Student: The target is an HPt domain-containing protein: MGILKSLEIDYSYDIVEEFLSHYTLMCDLMEPLIINLARHDRYGSNISELFRIFHNIKSAAGFMRLDPIIKLTTLAEEICGEARDLQGPANEDFVDWLLLLSDQFNRYKNDIENDAEFFSPLDANIVKIPQKLDV

The starting minibinder is: NEYKELKKALKNFETDDDEVIRLIDLVIPLFDDYEDAIDSDDPERIEAQKNYLIKLLERLAKKLPGNGEARELIIRAIEHLRR

Co-folded model of the target and the binder:
Amino acid sequence: MGILKSLEIDYSYDIVEEFLSHYTLMCDLMEPLIINLARHDRYGSNISELFRIFHNIKSAAGFMRLDPIIKLTTLAEEICGEARDLQGPANEDFVDWLLLLSDQFNRYKNDIENDAEFFSPLDANIVKIPQKLDV
Amino acid sequence: NEYKELKKALKNFETDDDEVIRLIDLVIPLFDDYEDAIDSDDPERIEAQKNYLIKLLERLAKKLPGNGEARELIIRAIEHLRR
């Protein structure tokens, strides 16, 4: 029995459908926000919005006990929390790292939607957290 | 704002029901994000977050005591969200 069917048993079809709709919207918002962190005039508003997106995904995954998503959003939230204290703009390494996270969140989405038995493994490059985030 | 009383009641709500705790922990930040989505005038985000909130609030209301203040506030919040 895969991830999707397990969720539907525990939380009902309606709630799982709304979770996936919300998760998909959050994933779709990530990439343009991430790319524009490299712009000085967009950094502050975009990093704050990314922090909120990761926090919302973390809470939604926490409700459904989706451990890989909880762990990834916990890391994303921590790094974006630090980044909110910076003036920006984001450097290339930070943008590239965030795009790796976005790709991973989309892989997790596909795993759920396809009723996979297990979540896909974490991209090994995600553990290589940039030491400097701004230029 | 329209949801301030509910958020306060949920933050103070004491229970040992793990699902209720996790549901409250989700609902409170979703209200904050919904309010931010309204301020940014993003209709797709507003609609998605509204629909999610309504379903979560309906589940939460079923798990709360029928004579409690928190349940009353949830019902009013659902009515307001549907307007």
């Amino acid at each position: 029995m895969g991830i999707l069917k397990s969720l539907e048993i525990d939380y009902s079809y309606d709630i799982v459908e709304e979770f996936l709709s919300h998760y998909t919207l959050m994933c779709d918002l990530m990439e343009p926000l991430i790319i524009n962190l490299a712009r000085h005039d967009r950094y502050g508003s975009n990093i704050s919005e990314l922090f909120r997106i990761f926090h919302n995904i973390k809470s939604a995954a926490g409700f459904m006990r989706l451990d890989p998503i909880i762990k990834l959003t916990t890391l994303a939230e921590e790094i974006c929390g630090e980044a909110r204290d910076l003036q920006g703009p984001a450097n290339e390494d930070f943008v590239d790292w965030l795009l790796l996270l976005s790709d991973q969140f989309n892989r997790y989405k596909n795993d759920i939607e396809n009723d996979a038995e297990f979540f896909s493994p974490l991209d090994a490059n995600i553990v290589k957290i940039p030491q400097k985030l701004d230029v | 704002n329209e949801y301030k009383e509910l958020k306060k009641a949920l933050k103070n709500f004491e229970t040992d029901d793990d699902e209720v705790i996790r549901l409250i922990d989700l609902v409170i930040p979703l209200f904050d994000d919904y309010e931010d989505a309204i301020d940014s005038d993003d209709p797709e985000r507003i609609e998605a977050q509204k629909n999610y909130l309504i379903k979560l609030l309906e589940r939460l209301a079923k798990k709360l005591p029928g004579n409690g203040e928190a349940r009353e506030l949830i019902i009013r919040a659902i009515e307001h969200l549907r307007r």

All structures and binding effects here are predictions, so they may be mistaken.

With the starting design as the reference, is it gain, loss or no change from the binder swap L56I?

Tutor: A large predicted loss. L56, on binder helix 3, rests against target F63, and with isoleucine no reliable complex emerges. Branching nearer the backbone may spoil the fit.

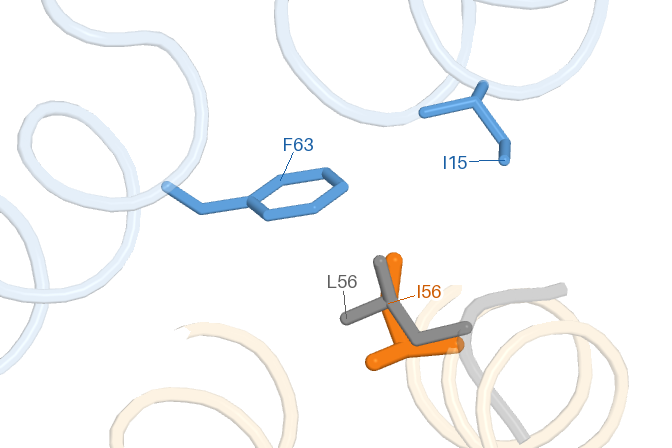
L56I, with the old side chain gray, the new one orange, and target I15 and F63 blue. The close-ups each come from a single predicted structure, whose polar contacts are dashed; the text counts only contacts that most of the models share.

Student: What does L23W do to binding?

Tutor: It greatly weakens predicted binding. L23 meets target F63 from helix 2. Tryptophan may be too bulky there, though this design's placement is uncertain.

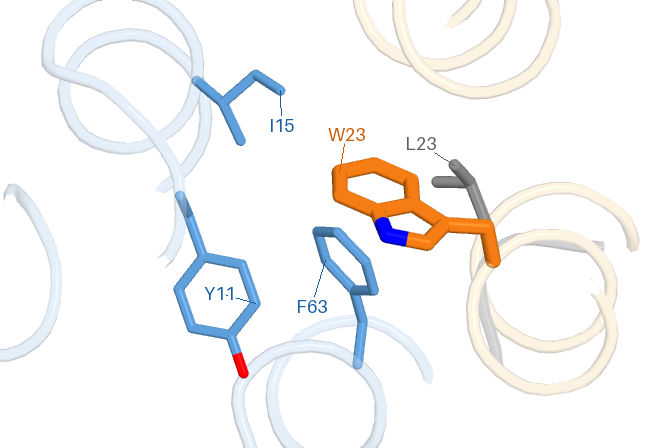
L23W overlaid on the reference pose, near target Y11, I15 and F63.

Student: What is your best estimate: do E19G, N51A and Y52E strengthen, weaken or preserve binding?

Tutor: They weaken it sharply, by this estimate, leaving no dependable pose. In the reference, E19 touches target F63, N51 grazes target E18, and Y52 lies against target E18, F19, H22 and A60. Replacing that ring with an acid beside E18 is one plausible cause.

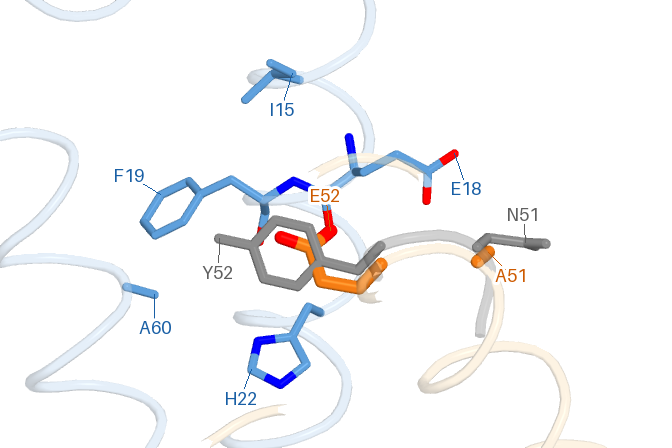
Y52E and N51A overlaid on the reference pose, near target E18, F19 and H22.

Student: Is the binder worse than the reference after Y52F?

Tutor: No, it is predicted to bind better, and becomes the reference. The ring keeps target E18, F19 and H22 but leaves A60, while binder L30 loses target H22. This patch seems to prefer a ring without the polar hydroxyl.

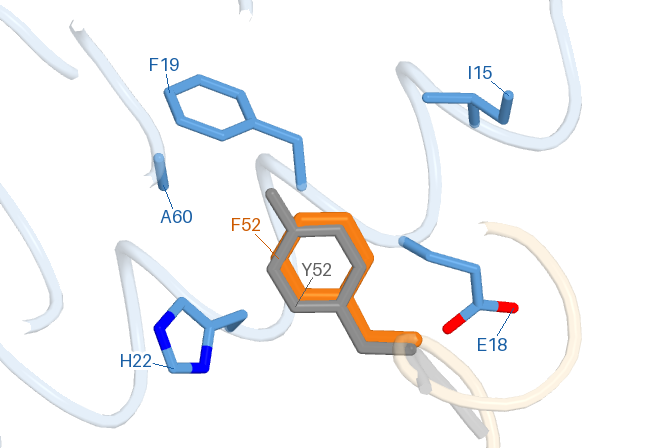
Y52F among target E18, F19, H22 and A60.

Student: Would you expect D36R to help the binder engage the target?

Tutor: Yes, it should help greatly, and it carries forward. The contacts don't readily explain why: this helix 2 position trades a salt bridge with target R52 for packing against it, despite their like charges. Binder L30 and F52 regain target H22 and A60, respectively, perhaps reflecting better seating.

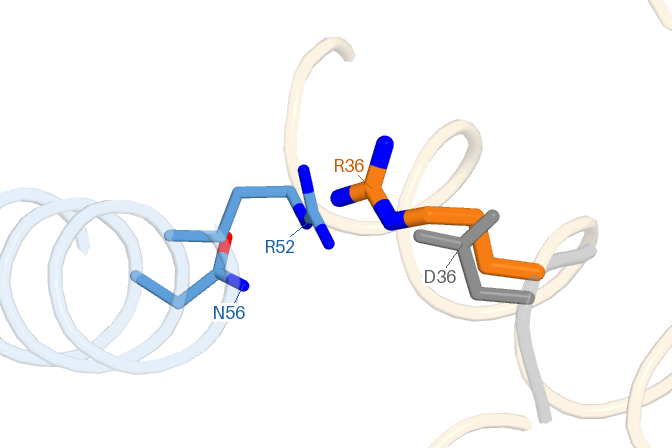
D36R beside target R52 and N56.

Student: Predict the effect of R22Y, L30R and Q49R on complex formation.

Tutor: It is predicted to be strongly disfavoured, with no clear docking. Binder R22 normally hydrogen-bonds to the backbone of target F63, while binder L30 and Q49 sit by target H22. Losing that bond or crowding in two arginines could be responsible.

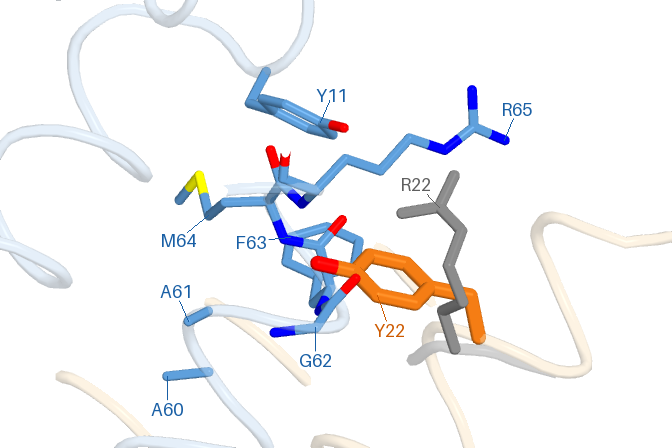
R22Y overlaid on the reference pose, near target G62, F63 and R65.

Student: Gain, loss or no change from E19D, L26Q and K55Y?

Tutor: A heavy predicted loss, without a trustworthy pose. In the reference, E19 touches target F63, L26 covers target S59, A60 and F63, and K55 pairs with target D14. Burying a polar glutamine or removing the salt bridge may be costly.

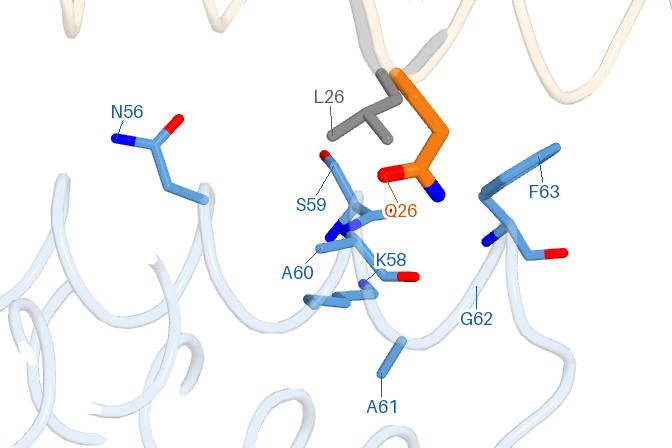
L26Q overlaid on the reference pose, near target S59, A60 and F63.

Student: What do E19Q, E44Q and A48G do to binding?

Tutor: Predicted binding falls steeply, and the placement becomes uncertain. The old contacts seem too modest to explain it: E19 meets target F63, E44 meets target L25, and A48 brushes target S21 and L25. Glycine might destabilize helix 3.

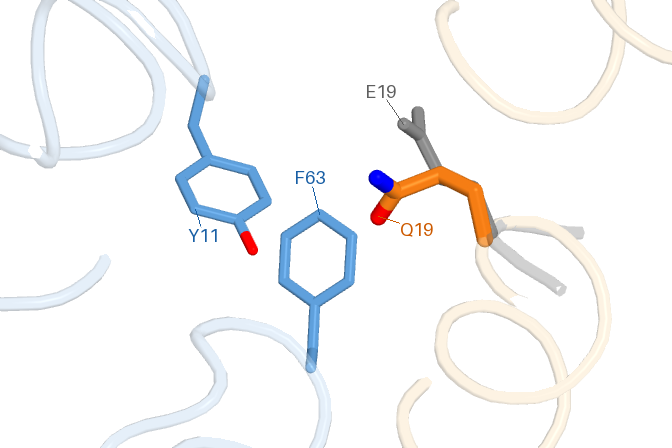
E19Q near target Y11 and F63.

Student: By your estimate, do V27I, D33Q and A48V strengthen, weaken or preserve binding?

Tutor: They strengthen it, by this estimate, and all join the reference. V48 reaches target S21, H22 and L25 more fully than alanine. Q33 gives up a hydrogen bond to target N56 but removes a negative charge near target E49, which now pairs with binder R36. Either change could help; I27 makes no lasting target contact.

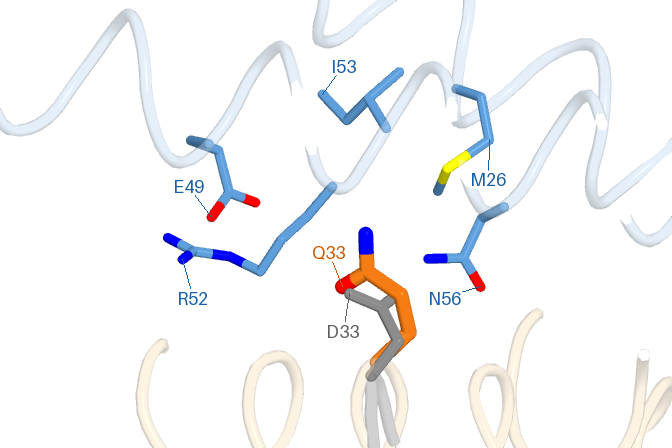
D33Q near target E49, R52 and N56.

Student: Is the binder worse after P29S, S40Q and R59F?

Tutor: No, predicted binding is about the same, so the reference stays. S29 exchanges contact with target H55 for a hydrogen bond to N56, and Q40 skims target E49. F59 loses arginine's bonds to the backbone of target D10 and Y11 but lies against I15 and F63. Gains and losses may cancel.

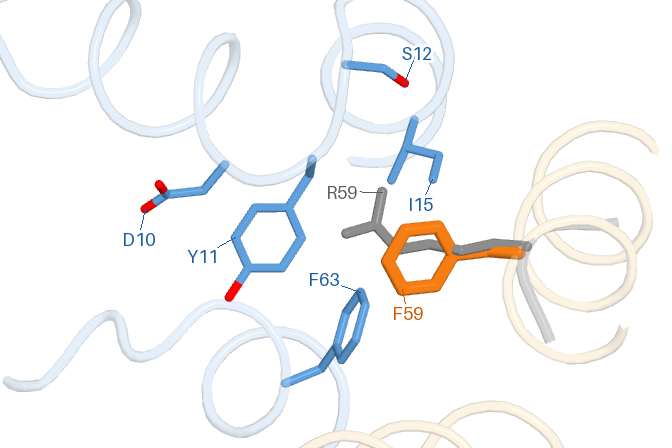
R59F near target D10, Y11, I15 and F63.

Student: Would you expect L30V, K55Y and R59K to help engagement?

Tutor: No, they should hinder it severely. Position 30 remains marginal. Y55 replaces the salt bridge to target D14 with a hydrogen bond to S12, and K59 loses arginine's hold on target D10, Y11 and I15. Positive charge alone seems insufficient for those contacts.

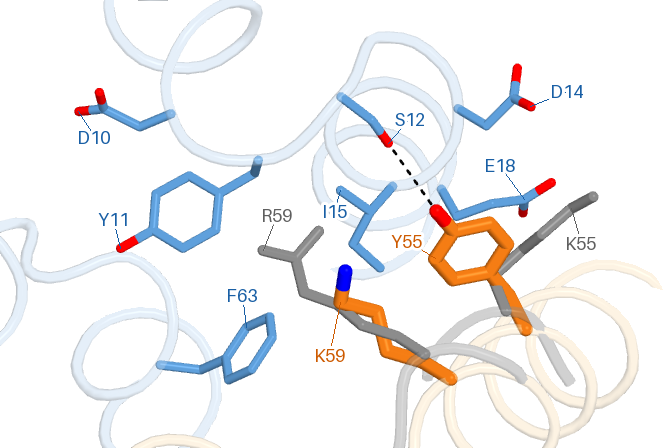
K55Y and R59K near target D10, Y11, S12 and D14.

Student: Predict how L23F, L30A and Q49R affect complex formation.

Tutor: It is predicted to be much less favourable, with no settled arrangement. In the reference, L23 contacts target F63, L30 grazes target H22 and N56, and Q49 hydrogen-bonds to that histidine. Larger residues at 23 and 49 may not fit.

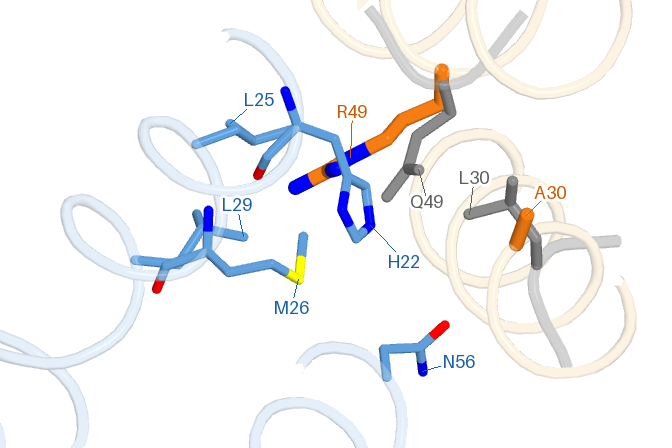
Q49R and L30A overlaid on the reference pose, near target H22, L25 and N56.

Student: Gain, loss or no change from D18G, Q49M and L56A?

Tutor: A large predicted loss, with no reliable pose. The swaps remove D18's salt bridge to target R65, Q49's hydrogen bond to target H22, and the leucine against target F63. Their effects can't be separated, though position 56 is already sensitive on its own.

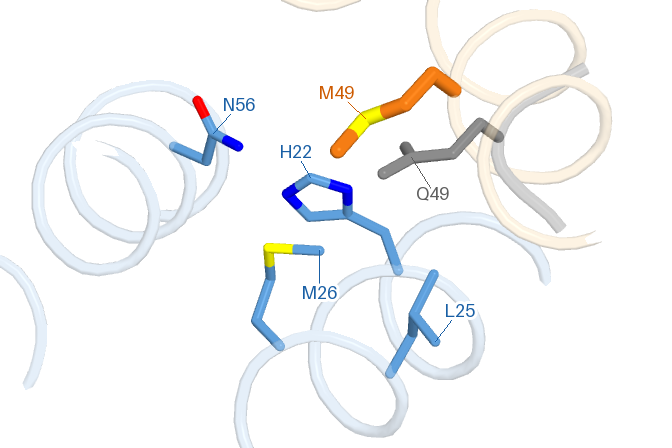
Q49M near target H22, L25 and M26.

Student: What do P29A, S40Q and Q49A do to binding?

Tutor: They strengthen predicted binding, giving a new reference. A29 leaves target H55, Q40 just reaches target E49, and A49 releases target H22 and L25. However, binder Q33 now hydrogen-bonds to target H22 and N56, and binder E44 meets target L25. Removing proline may regularize helix 2, while A49 may free the histidine for Q33.

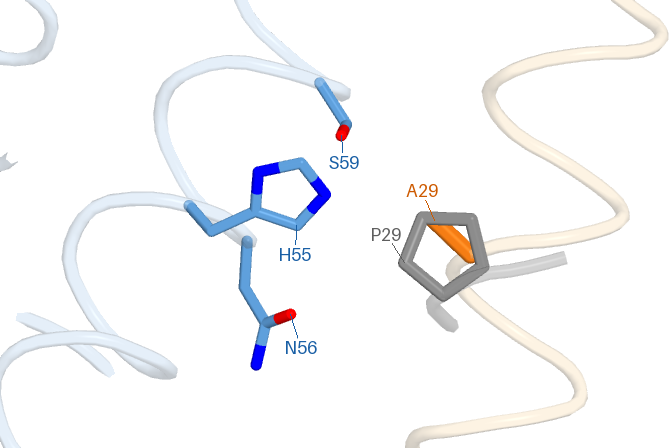
P29A near target H55, N56 and S59.

Student: Would you estimate that R22L, L26F and R59E strengthen, weaken or preserve binding?

Tutor: They weaken it greatly, by this estimate. F26 keeps leucine's partners and adds target H22, but both arginines' bonds to the target backbone vanish, as do binder Q33's hydrogen bonds. Extra packing apparently cannot compensate.

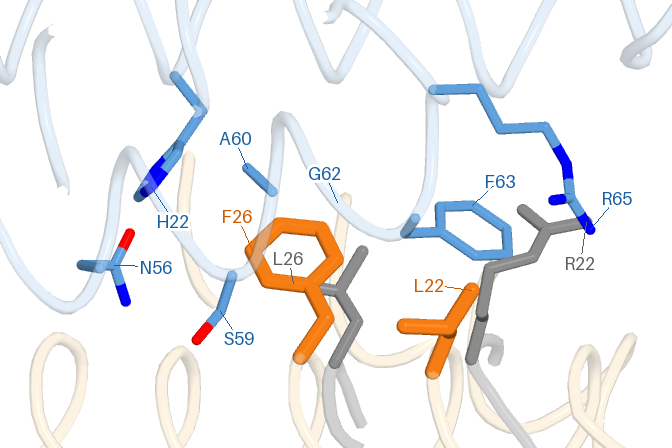
L26F and R22L near target H22, S59, G62 and F63.

Student: Is the binder worse after L26Q, Q33L and R45V?

Tutor: Yes, it is predicted to bind far worse, with no convincing placement. Position 26 turns polar beside target F63, while leucine cannot make Q33's hydrogen bonds. Valine also lacks the reach and charge with which R45 spans target L25, L29 and E49. Any of these could matter.

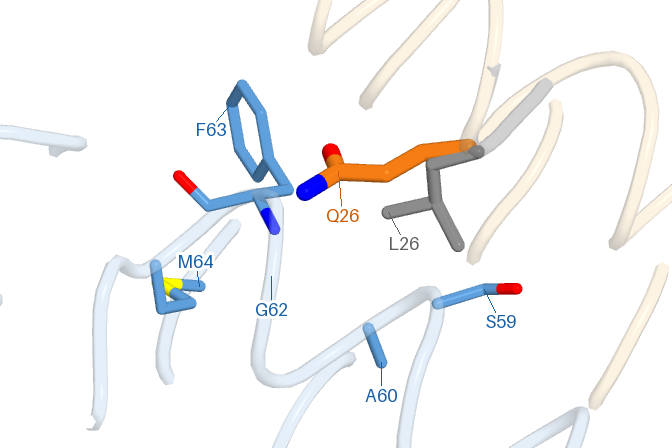
L26Q overlaid on the reference pose, near target S59, A60 and F63.

Student: Would you expect Q33T, R36K and R45I to help engagement?

Tutor: No, they should hinder it. T33 bonds to target N56 but no longer H22. K36 still touches target R52, and I45 still covers target L25 and L29, yet both salt bridges to target E49 disappear. The missing polar links probably contribute.

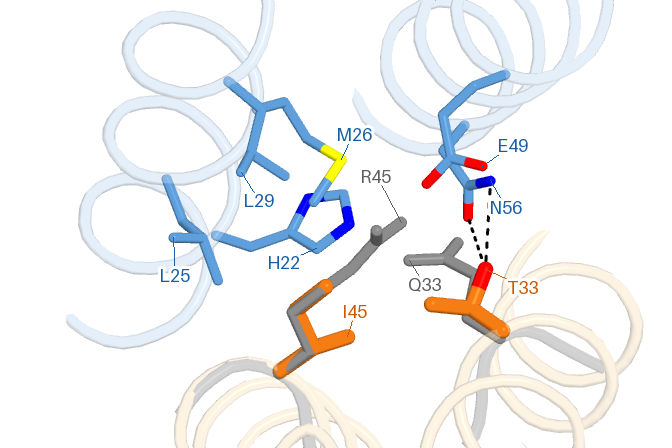
R45I and Q33T near target H22, L25, E49 and N56.

Student: Predict the outcome of K55R on complex formation.

Tutor: It is predicted to be essentially unaffected, so the reference keeps lysine. Arginine stays against target D14 without the salt bridge, suggesting that this pairing is dispensable.

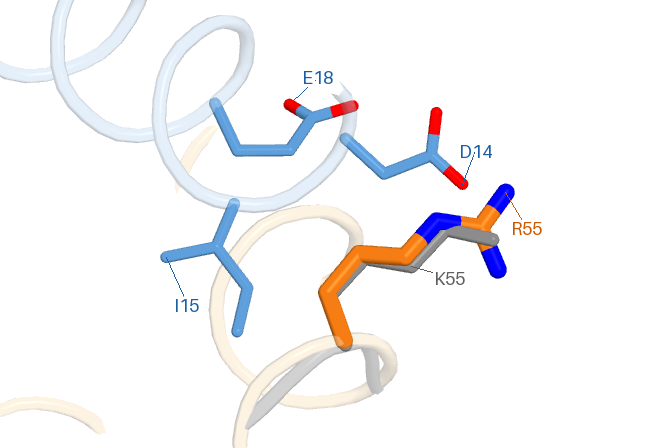
K55R near target D14, I15 and E18.

Student: Gain, loss or no change from R22H, R36I and R59W?

Tutor: A predicted loss. Each new side chain still touches the target, but the bonds to its backbone at F63, D10 and Y11 go, along with R36's salt bridge to target E49 and binder Q33's hydrogen bonds. Packing again seems an incomplete substitute.

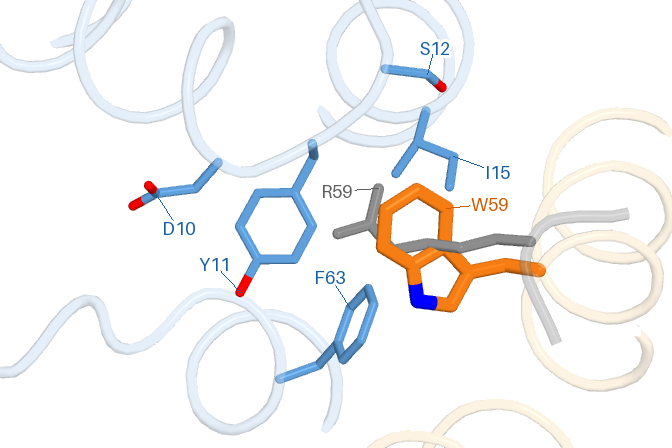
R59W near target D10, Y11 and I15.

Student: Which design comes out best overall?

Tutor: The one carrying V27I, P29A, D33Q, D36R, S40Q, A48V, Q49A and Y52F, predicted to bind far better than the start, in a confidently modelled complex: NEYKELKKALKNFETDDDEVIRLIDLIIALFDQYERAIDQDDPERIEVAKNFLIKLLERLAKKLPGNGEARELIIRAIEHLRR

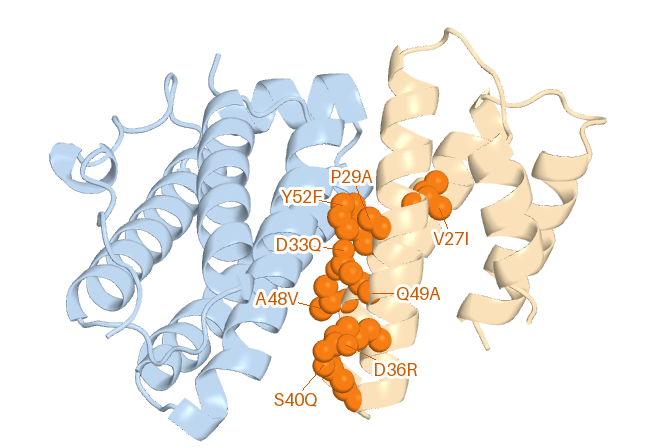
The final complex, with the target pale blue, the binder pale orange and the changed side chains as orange spheres.

Student: What does this target want from a binder?

Tutor: The predictions favour leucines at binder positions 23, 26 and 56 around target F63, phenylalanine at 52 against target F19 and H22, and arginine at 36 near target E49 and R52. Single swaps support all of these except 26.

Grouped swaps more tentatively favour arginines at 22 and 59 for bonding to the target backbone, arginine at 45 for target E49, glutamine at 33 for target H22 and N56, valine at 48, and alanines at 29 and 49. Position 55 accepts lysine or arginine, and 59 tolerates phenylalanine in one combination.

The predictions argue against reshaping the leucines or making them polar, placing an acid at 52, and trading several hydrogen bonds and salt bridges for packing alone.